Researcher: This site on the protein component of bacterial ribonuclease P mixes positively charged side chains with hydrophobic ones and exposed backbone. A binder has to cover the greasy parts without leaving charges or hydrogen-bonding groups stranded.

The target sequence is: MRADVAAFCLKVWSATTPATPGRDRRLPRARILRRRPEFLAIRLKGGTQSGTQLKLNWRKQPRQDRRMAIVVPKACGNAVVRNRIKRWVREGWRNLQSDLVVGSDSVWIARPSAGKAGSEILRKEMIRLYQRAGLWLGGS

The starting nanobody is: QVQLVESGGGLVRTGGSLRLSCAASGSTSNINSFKWYRQAPGLQREWIATIWSGFPPVYASSVEGRFTGSRENEETVYLYLNNLEPEDTAVYYCEVLLIGSDDQYWGQGTQVTVSS

Here is the predicted structure of the unmutated complex.
């Protein structure tokens, strides 16, 4: 059984955090999905886009922000590998978030191949899946 | 299964206007959104608009301000093409995305030709 989304990893940046090494001020306002009913609503009432390394569940909401979550199932590898995938996806998302349609909720789900893909491949796939979903406002 | 029919294309002079429509039929109760694309000869297909129920449409920068999308009902959307230029000559396609599925449904397209 591989479609395991029970292990959600959410990250919240403090809005008042001073500029320090290792923190990106552009990301402290990243909206992190936190409630399990929100995850379920996205899966059941939203759209889905699938790639080789990642799967995207998304939903438009009447909001003015952009929110995300990253789920890395145990089949993707050990804790070191899974944490690396989380970092790659989170960092990629941080750098592309301004190009997304506002009021978008995204649940990113890593597939087993993600651990060997590298950050650049994952970033390009996130853009491609957002383009497929009609949520990408950046250059085509 | 969803079937899409685009219509409203034609020949128009530079500066002219057209209204394209996309009508979905079949199992349409789970439509999430409609998307418009176009493909000029020898080029890759270009996304141009996304139309959701209950939210403002969004547009590619190449058409923003000139094209307007609207949703007539759950199964039909329009794309108003204004101030057309020869570079807008293309086959225009509609795509439907369903709730909870990554299946894609496309129509056969409608030709838009803009003459000088």
């Amino acid at each position: 059984m591989r479609a395991d989304v029970a292990a959600f990893c959410l990250k919240v940046w403090s809005a008042t955090t001073p500029a320090t090494p290792g923190r990106d001020r552009r990301l402290p306002r990243a909206r992190i999905l936190r409630r399990r009913p929100e995850f379920l609503a996205i899966r059941l009432k939203g759209g889905t886009q699938s790639g080789t390394q990642l799967k995207l569940n998304w939903r438009k909401q009447p909001r003015q922000d952009r929110r995300m979550a990253i789920v890395v199932p145990k089949a993707c590898g050990n804790a070191v590998v899974r944490n690396r995938i989380k970092r790659w996806v989170r960092e990629g998302w941080r750098n592309l978030q301004s190009d997304l349609v506002v009021g978008s909720d995204s649940v990113w789900i890593a597939r087993p191949s993600a651990g060997k893909a590298g950050s650049e491949i994952l970033r390009k796939e996130m853009i491609r899946l957002y383009q497929r979903a009609g949520l990408w406002l950046g250059g085509s | 299964q969803v079937q899409l029919v685009e219509s409203g294309g034609g020949l128009v002079r530079t500066g002219g206007s057209l209204r394209l429509s996309c009508a979905a039929s079949g199992s349409t109760s789970n439509i999430n959104s409609f998307k418009w694309y176009r493909q000029a000869p020898g080029l890759q297909r270009e996304w141009i608009a996304t139309i959701w129920s209950g939210f403002p449409p969004v547009y590619a920068s190449s058409v923003e301000g000139r094209f307007t999308g609207s949703r007539e009902n759950e199964e039909t959307v329009y794309l108003y093409l204004n101030n057309l230029e020869p570079e807008d000559t293309a086959v225009y396609y509609c795509e439907v995305l369903l709730i909870g599925s990554d299946d894609q449904y496309w129509g056969q397209g409608t030709q838009v030709t803009v003459s000088s």

Modeller: All structures and binding outcomes here are computed predictions, not measurements. Numbering runs sequentially along each chain, without an antibody scheme. Mutations are always in the nanobody, and each design is built on and compared with the best so far, called the reference.

Researcher: Does Ser33Ala bring about stronger predicted binding than the starting nanobody has?

Modeller: Yes, stronger binding is predicted, and this becomes the reference. Ser33, in CDR1, only grazes the target's Trp58, and alanine makes no lasting contact. The changes lie elsewhere: binder Lys35 gains a hydrogen bond to the backbone of target Gln131, while binder Asn32 loses its packing against target Trp58 and binder Gln104 its hydrogen bond to target Arg132. The benefit may be indirect, through how the loop settles.

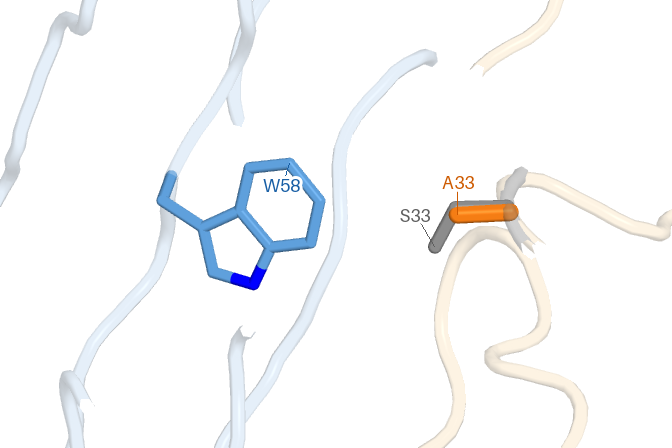
Ser33Ala beside target Trp58, with the old side chain gray, the new one orange and the target blue. Here and below, any dashes link polar atoms that lie close in one sampled model; the text counts only contacts that most of the models share.

Researcher: Predict the direction in which Pro56Asp/Ile99Pro/Gln104Asn shifts affinity.

Modeller: Downward; predicted affinity drops sharply. In the reference, Pro56 of CDR2 has no stable contact, while Ile99 and Gln104 of CDR3 rest against the target's Lys45 and Arg132, respectively. The variant cannot be placed reliably, so its contacts are unknown. Proline might distort CDR3, but this design cannot separate the three mutations.

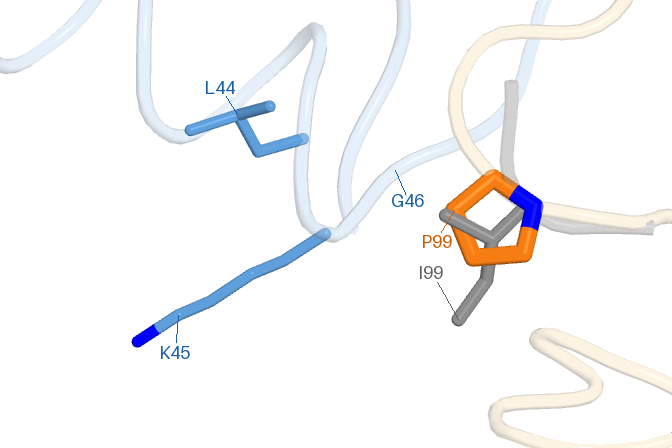
Ile99Pro with target Leu44, Lys45 and Gly46.

Researcher: Rank Trp52Phe/Phe55Val/Gln104Asn against the reference: which is expected to bind more strongly?

Modeller: The reference, by a wide predicted margin. Its Trp52, in CDR2, lies against the target's Trp58, Lys60, Val101 and Leu135, and its Phe55 covers target Lys60, Gln61 and Pro62. Both side chains shrink, as does Gln104 of CDR3, and no convincing complex emerges. Lost hydrophobic coverage is a plausible cause, though no single mutation can be blamed.

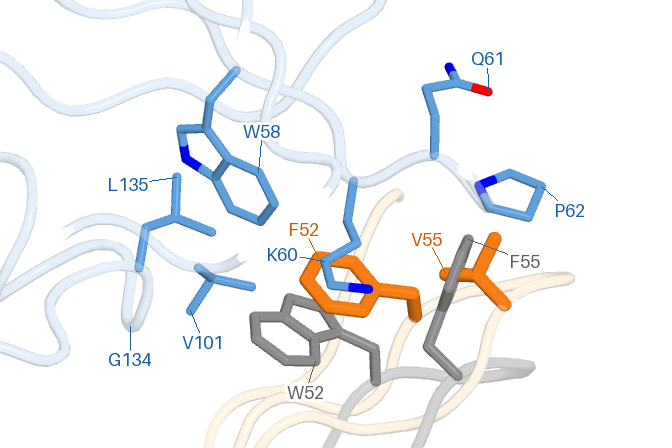
Trp52Phe and Phe55Val among target residues including Trp58, Lys60, Pro62, Val101 and Leu135.

Researcher: How should Thr50Tyr/Phe55Trp/Gly100Ala be ranked against the reference?

Modeller: Far below it in predicted binding. Thr50 of CDR2 hydrogen-bonds to the backbone of target Gly134, and Gly100 of CDR3 pairs backbone to backbone with target Gly46. Such bonds need a close approach. Enlarging both residues, along with binder Phe55, could obstruct that approach, but the variant has no dependable pose in which to check.

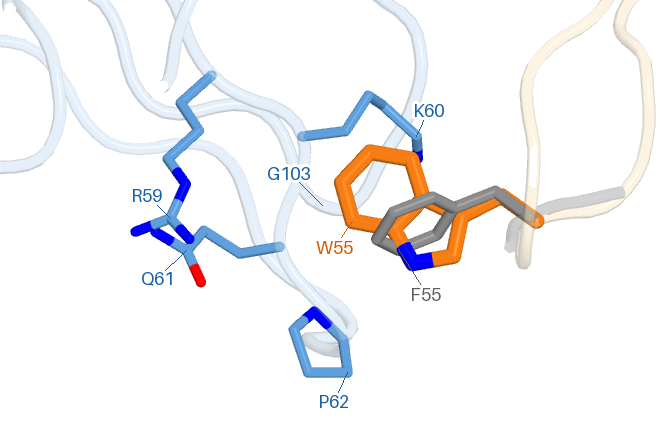
Phe55Trp laid onto the earlier design's pose, near target Lys60, Gln61 and Pro62.

Researcher: Does Phe55Tyr alone strengthen modelled binding?

Modeller: No, modelled binding weakens greatly. Tyrosine keeps the ring that lies along the target's Lys60, Gln61 and Pro62 and adds only a hydroxyl, yet the nanobody's placement becomes uncertain. Perhaps that hydroxyl lacks room or a partner. The valine and tryptophan designs also fit a narrow preference here, although they carry other mutations.

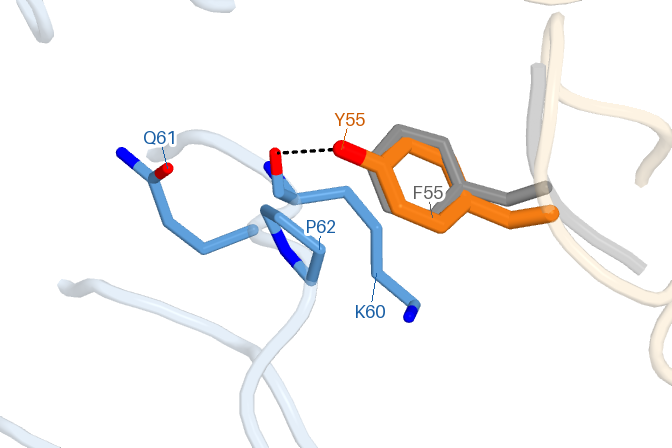
Phe55Tyr beside target Lys60, Gln61 and Pro62.

Researcher: Which way is Ile99Pro, by itself, predicted to shift affinity?

Modeller: Steeply downward, in the prediction. The binder's Ile99 leans on target Lys45, whose long hydrocarbon stem offers a nonpolar surface. Proline removes a backbone NH and restricts the loop right beside the binder's hydrogen-bonded Gly100, which may be why no clear binding mode remains. This mutation could suffice to explain the earlier design containing it, without clearing its two companions.

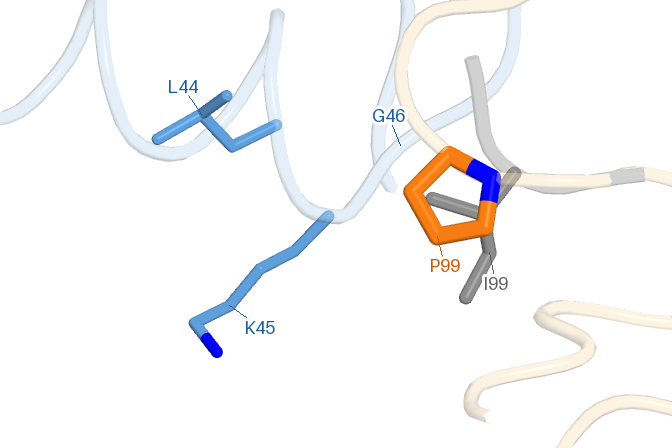
Ile99Pro next to target Leu44, Lys45 and Gly46.

Researcher: Between Ile99Arg and the reference, which is predicted to bind more strongly?

Modeller: Neither; they look equivalent in the prediction, so the reference keeps Ile99. Arginine rests against target Lys45 just as isoleucine does, suggesting that its flexible stem supplies the packing while its charge stays clear. Binder Asp102 gains contact with target Gln49, and binder Gln104 regains its hydrogen bond to target Arg132. These additions bring no evident advantage.

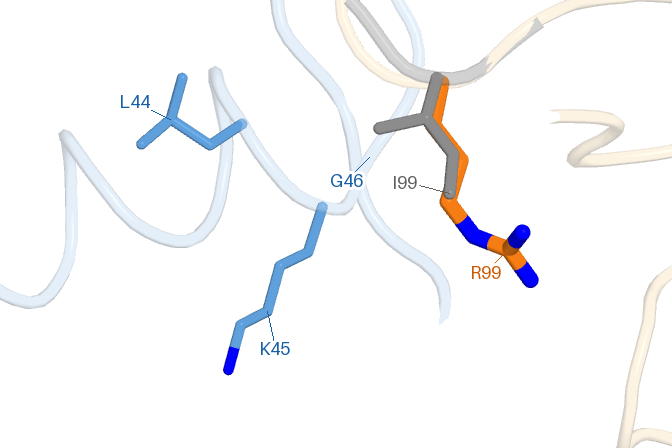
Ile99Arg with target Leu44, Lys45 and Gly46.

Researcher: Where does Lys35Gln stand against the reference?

Modeller: Far below it in computed binding. Lys35, in CDR1, hydrogen-bonds to the backbone of target Gln131 and Arg132 and touches target Gly134. Although near the like charge of that arginine, it sits at a helix end, where exposed carbonyls generally welcome a positive group. Glutamine is shorter and neutral, and yields no trustworthy pose. The reach and shape of lysine's charged tip may both matter.

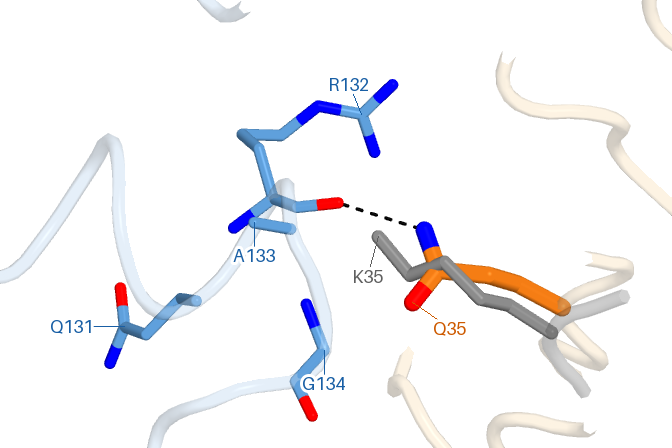
Lys35Gln near target Gln131, Arg132, Ala133 and Gly134.

Researcher: Is Leu97Phe expected to give stronger binding than the reference?

Modeller: No, much weaker binding is expected. Leu97, in CDR3, nestles against the target's Trp58 and Ala133. Phenylalanine is hydrophobic too, but larger and flat, and the modelled complex becomes unreliable. I infer that this spot selects for shape as well as greasiness.

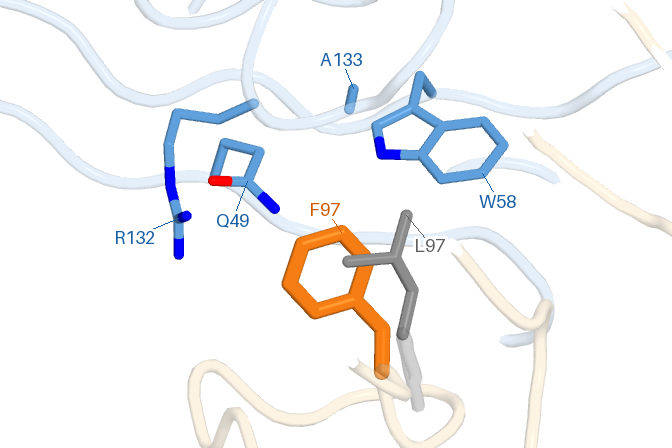
Leu97Phe among target Gln49, Trp58, Arg132 and Ala133.

Researcher: Predict how Leu97Tyr moves affinity.

Modeller: Downward; a large drop is predicted. Leucine's fit against target Trp58 and Ala133 again gives way to an uncertain placement. Both aromatic replacements fare badly, with or without a hydroxyl, so the bulk of the ring is the simplest shared explanation.

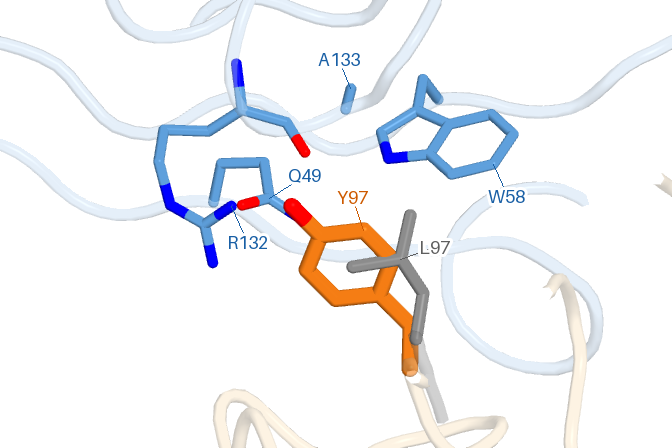
Leu97Tyr laid onto the earlier design's pose, with target Gln49, Trp58, Arg132 and Ala133.

Researcher: Rank Ser101Gly against the reference: which has the stronger modelled binding?

Modeller: The reference is modelled to bind far more strongly. Ser101, in CDR3, merely brushes target Thr48, so the contacts do not explain why the variant has no well-defined pose. One possibility is that a second glycine beside the binder's Gly100 makes the loop too flexible.

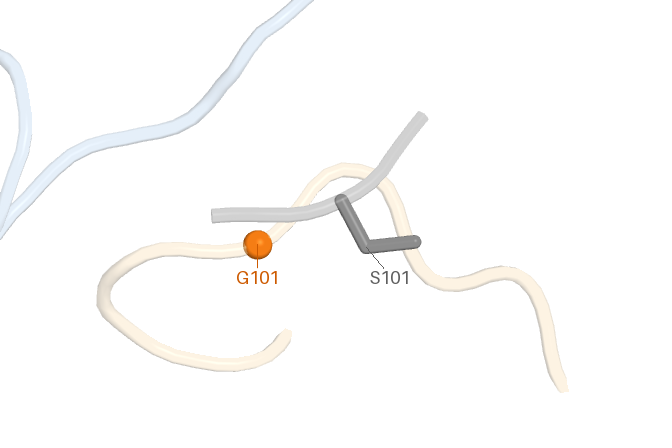
Ser101Gly, with no target residue close enough to be drawn.

Researcher: How should Asn32Asp/Tyr59Ser/Gly100Gln be ranked?

Modeller: Far below the reference in predicted affinity. Asn32 of CDR1 only skims the target's Gly46, Gly47 and Trp58, as Tyr59 of CDR2 does target Leu137. The binder's Gly100 makes the backbone bond to target Gly46, possibly using a conformation that other residues adopt less easily. With three mutations and no credible complex, the cause stays open.

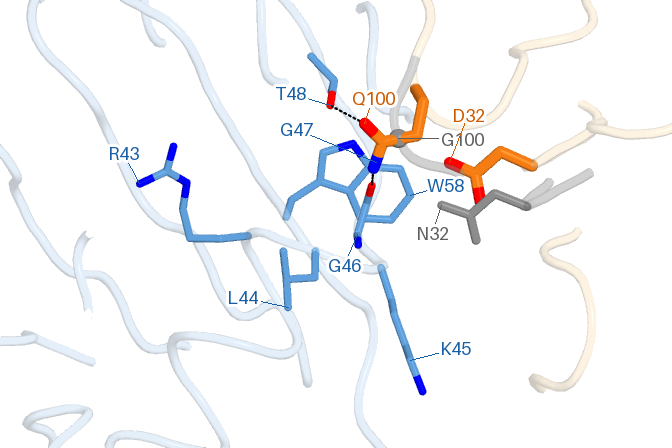
Gly100Gln and Asn32Asp near the target's Arg43 to Thr48 stretch and Trp58.

Researcher: Does Phe55Leu/Glu95Asp/Ser101His improve predicted binding?

Modeller: No, predicted binding falls a long way. The binder gives up the aromatic ring that covers target Lys60, Gln61 and Pro62. In CDR3, Glu95 forms a salt bridge with target Arg132 that the shorter aspartate might not reach, and histidine adds bulk near target Thr48. Any of these could contribute, since the new arrangement is unresolved.

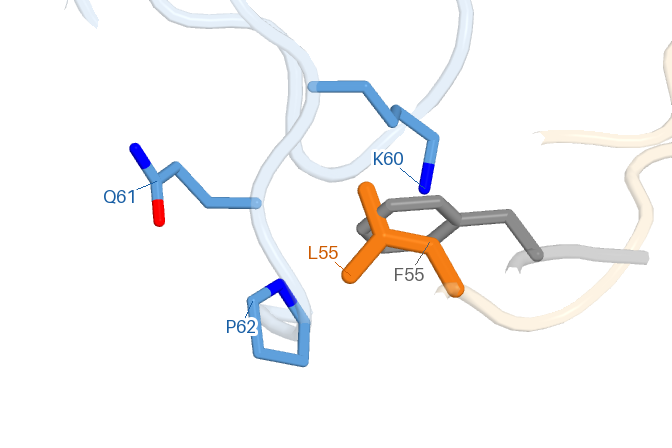
Phe55Leu beside target Lys60, Gln61 and Pro62.

Researcher: In which direction is Asn32Pro/Lys35Arg/Phe55Ala expected to shift affinity?

Modeller: Downward; the expected loss is large. Proline constrains CDR1, and alanine strips away the ring that meets the target around Pro62. Arginine preserves the charge of binder Lys35 but presents a broader group to the backbone of target Gln131 and Arg132. No reliable pose results, and the accompanying mutations prevent a verdict on arginine alone.

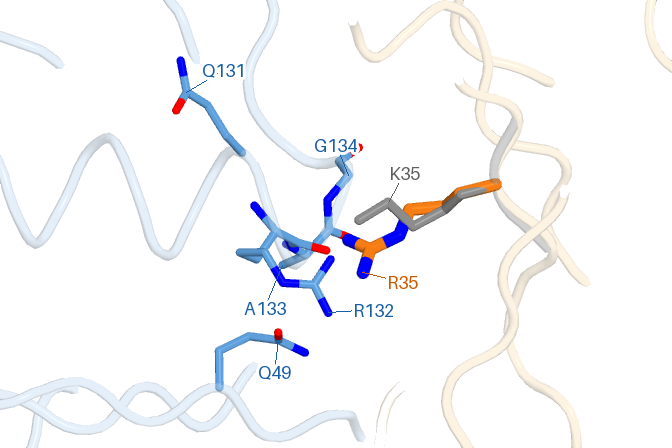
Lys35Arg laid onto the earlier design's pose, near target Gln131, Arg132 and Gly134.

Researcher: Which is predicted to bind more strongly, Ile99Tyr or the reference?

Modeller: The prediction heavily favors the reference, which still carries only Ser33Ala. Isoleucine and arginine both lie against target Lys45, whereas tyrosine, like proline, leaves the docking in doubt. This position seems to accept an open-chain side chain more readily than a rigid ring.

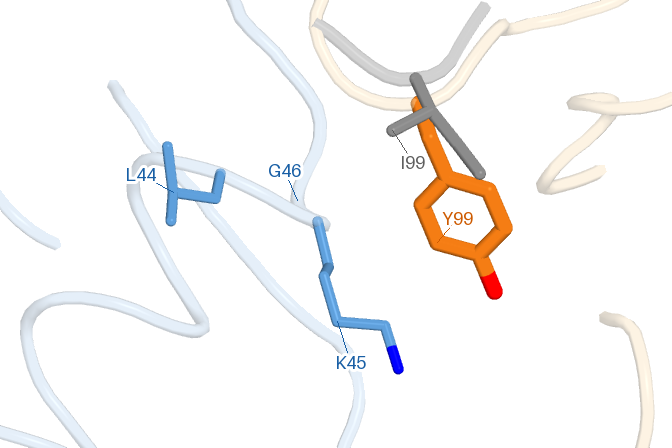
Ile99Tyr with target Leu44, Lys45 and Gly46.

Researcher: How should Asn32Leu/Val58Ala/Ser101Asp be ranked against the reference?

Modeller: Far above it in predicted binding, and it becomes the new reference. Where the binder's Asn32 made only glancing contact, Leu32 packs against target Gly46 and Trp58, a surface suited to a nonpolar side chain. In CDR2, Val58 rested on target Val101, while Ala58 only grazes target Val101 and Leu137. The framework's Trp47 now packs against that leucine, perhaps because alanine leaves room. Binder Asp101 still just brushes target Thr48, though its negative charge may suit this basic target. No mutation is isolated, so the credit belongs to the set.

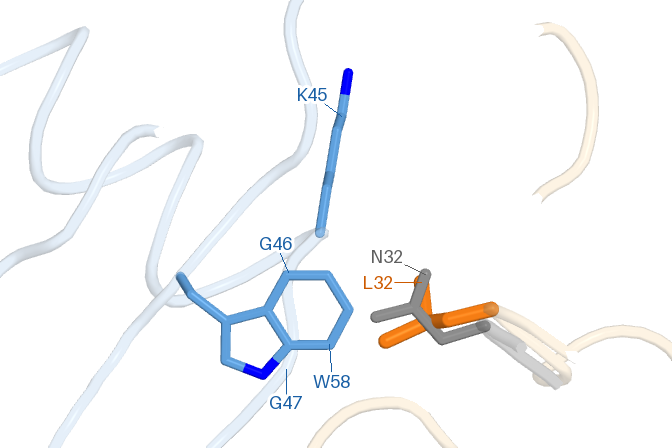
Asn32Leu with target Lys45, Gly46, Gly47 and Trp58.

Researcher: Which design is best overall?

Modeller: The one carrying Asn32Leu/Ser33Ala/Val58Ala/Ser101Asp. It is predicted to bind far better than the start, with moderate confidence in its modelled interface.

Its sequence is: QVQLVESGGGLVRTGGSLRLSCAASGSTSNILAFKWYRQAPGLQREWIATIWSGFPPAYASSVEGRFTGSRENEETVYLYLNNLEPEDTAVYYCEVLLIGDDDQYWGQGTQVTVSS

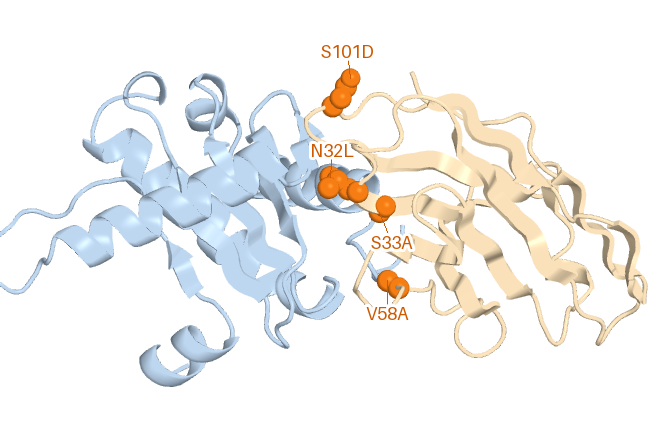
The whole final complex, with the target pale blue, the binder pale orange and the side chains that differ from the start as orange spheres.

Researcher: What does this target want from a binder?

Modeller: The predictions favor closely fitted hydrophobic side chains around the target's Trp58, supplied by binder Leu32, Trp52 and Leu97. Binder Phe55 extends that cover over target Lys60 to Pro62, and binder Trp47 over target Leu137. The polar anchors address exposed backbone: binder Lys35, Thr50 and Asp102 bond to target Arg132, Gly134 and Ser50, respectively. Alanine is favored at binder position 33, and Ala58 and Asp101 in company with Leu32.

The predictions argue against glutamine at binder position 35, tyrosine at 55, phenylalanine or tyrosine at 97, proline or tyrosine at 99, and glycine at 101. They favor preserving the shapes that already fit and treating even lightly touching loop residues with care.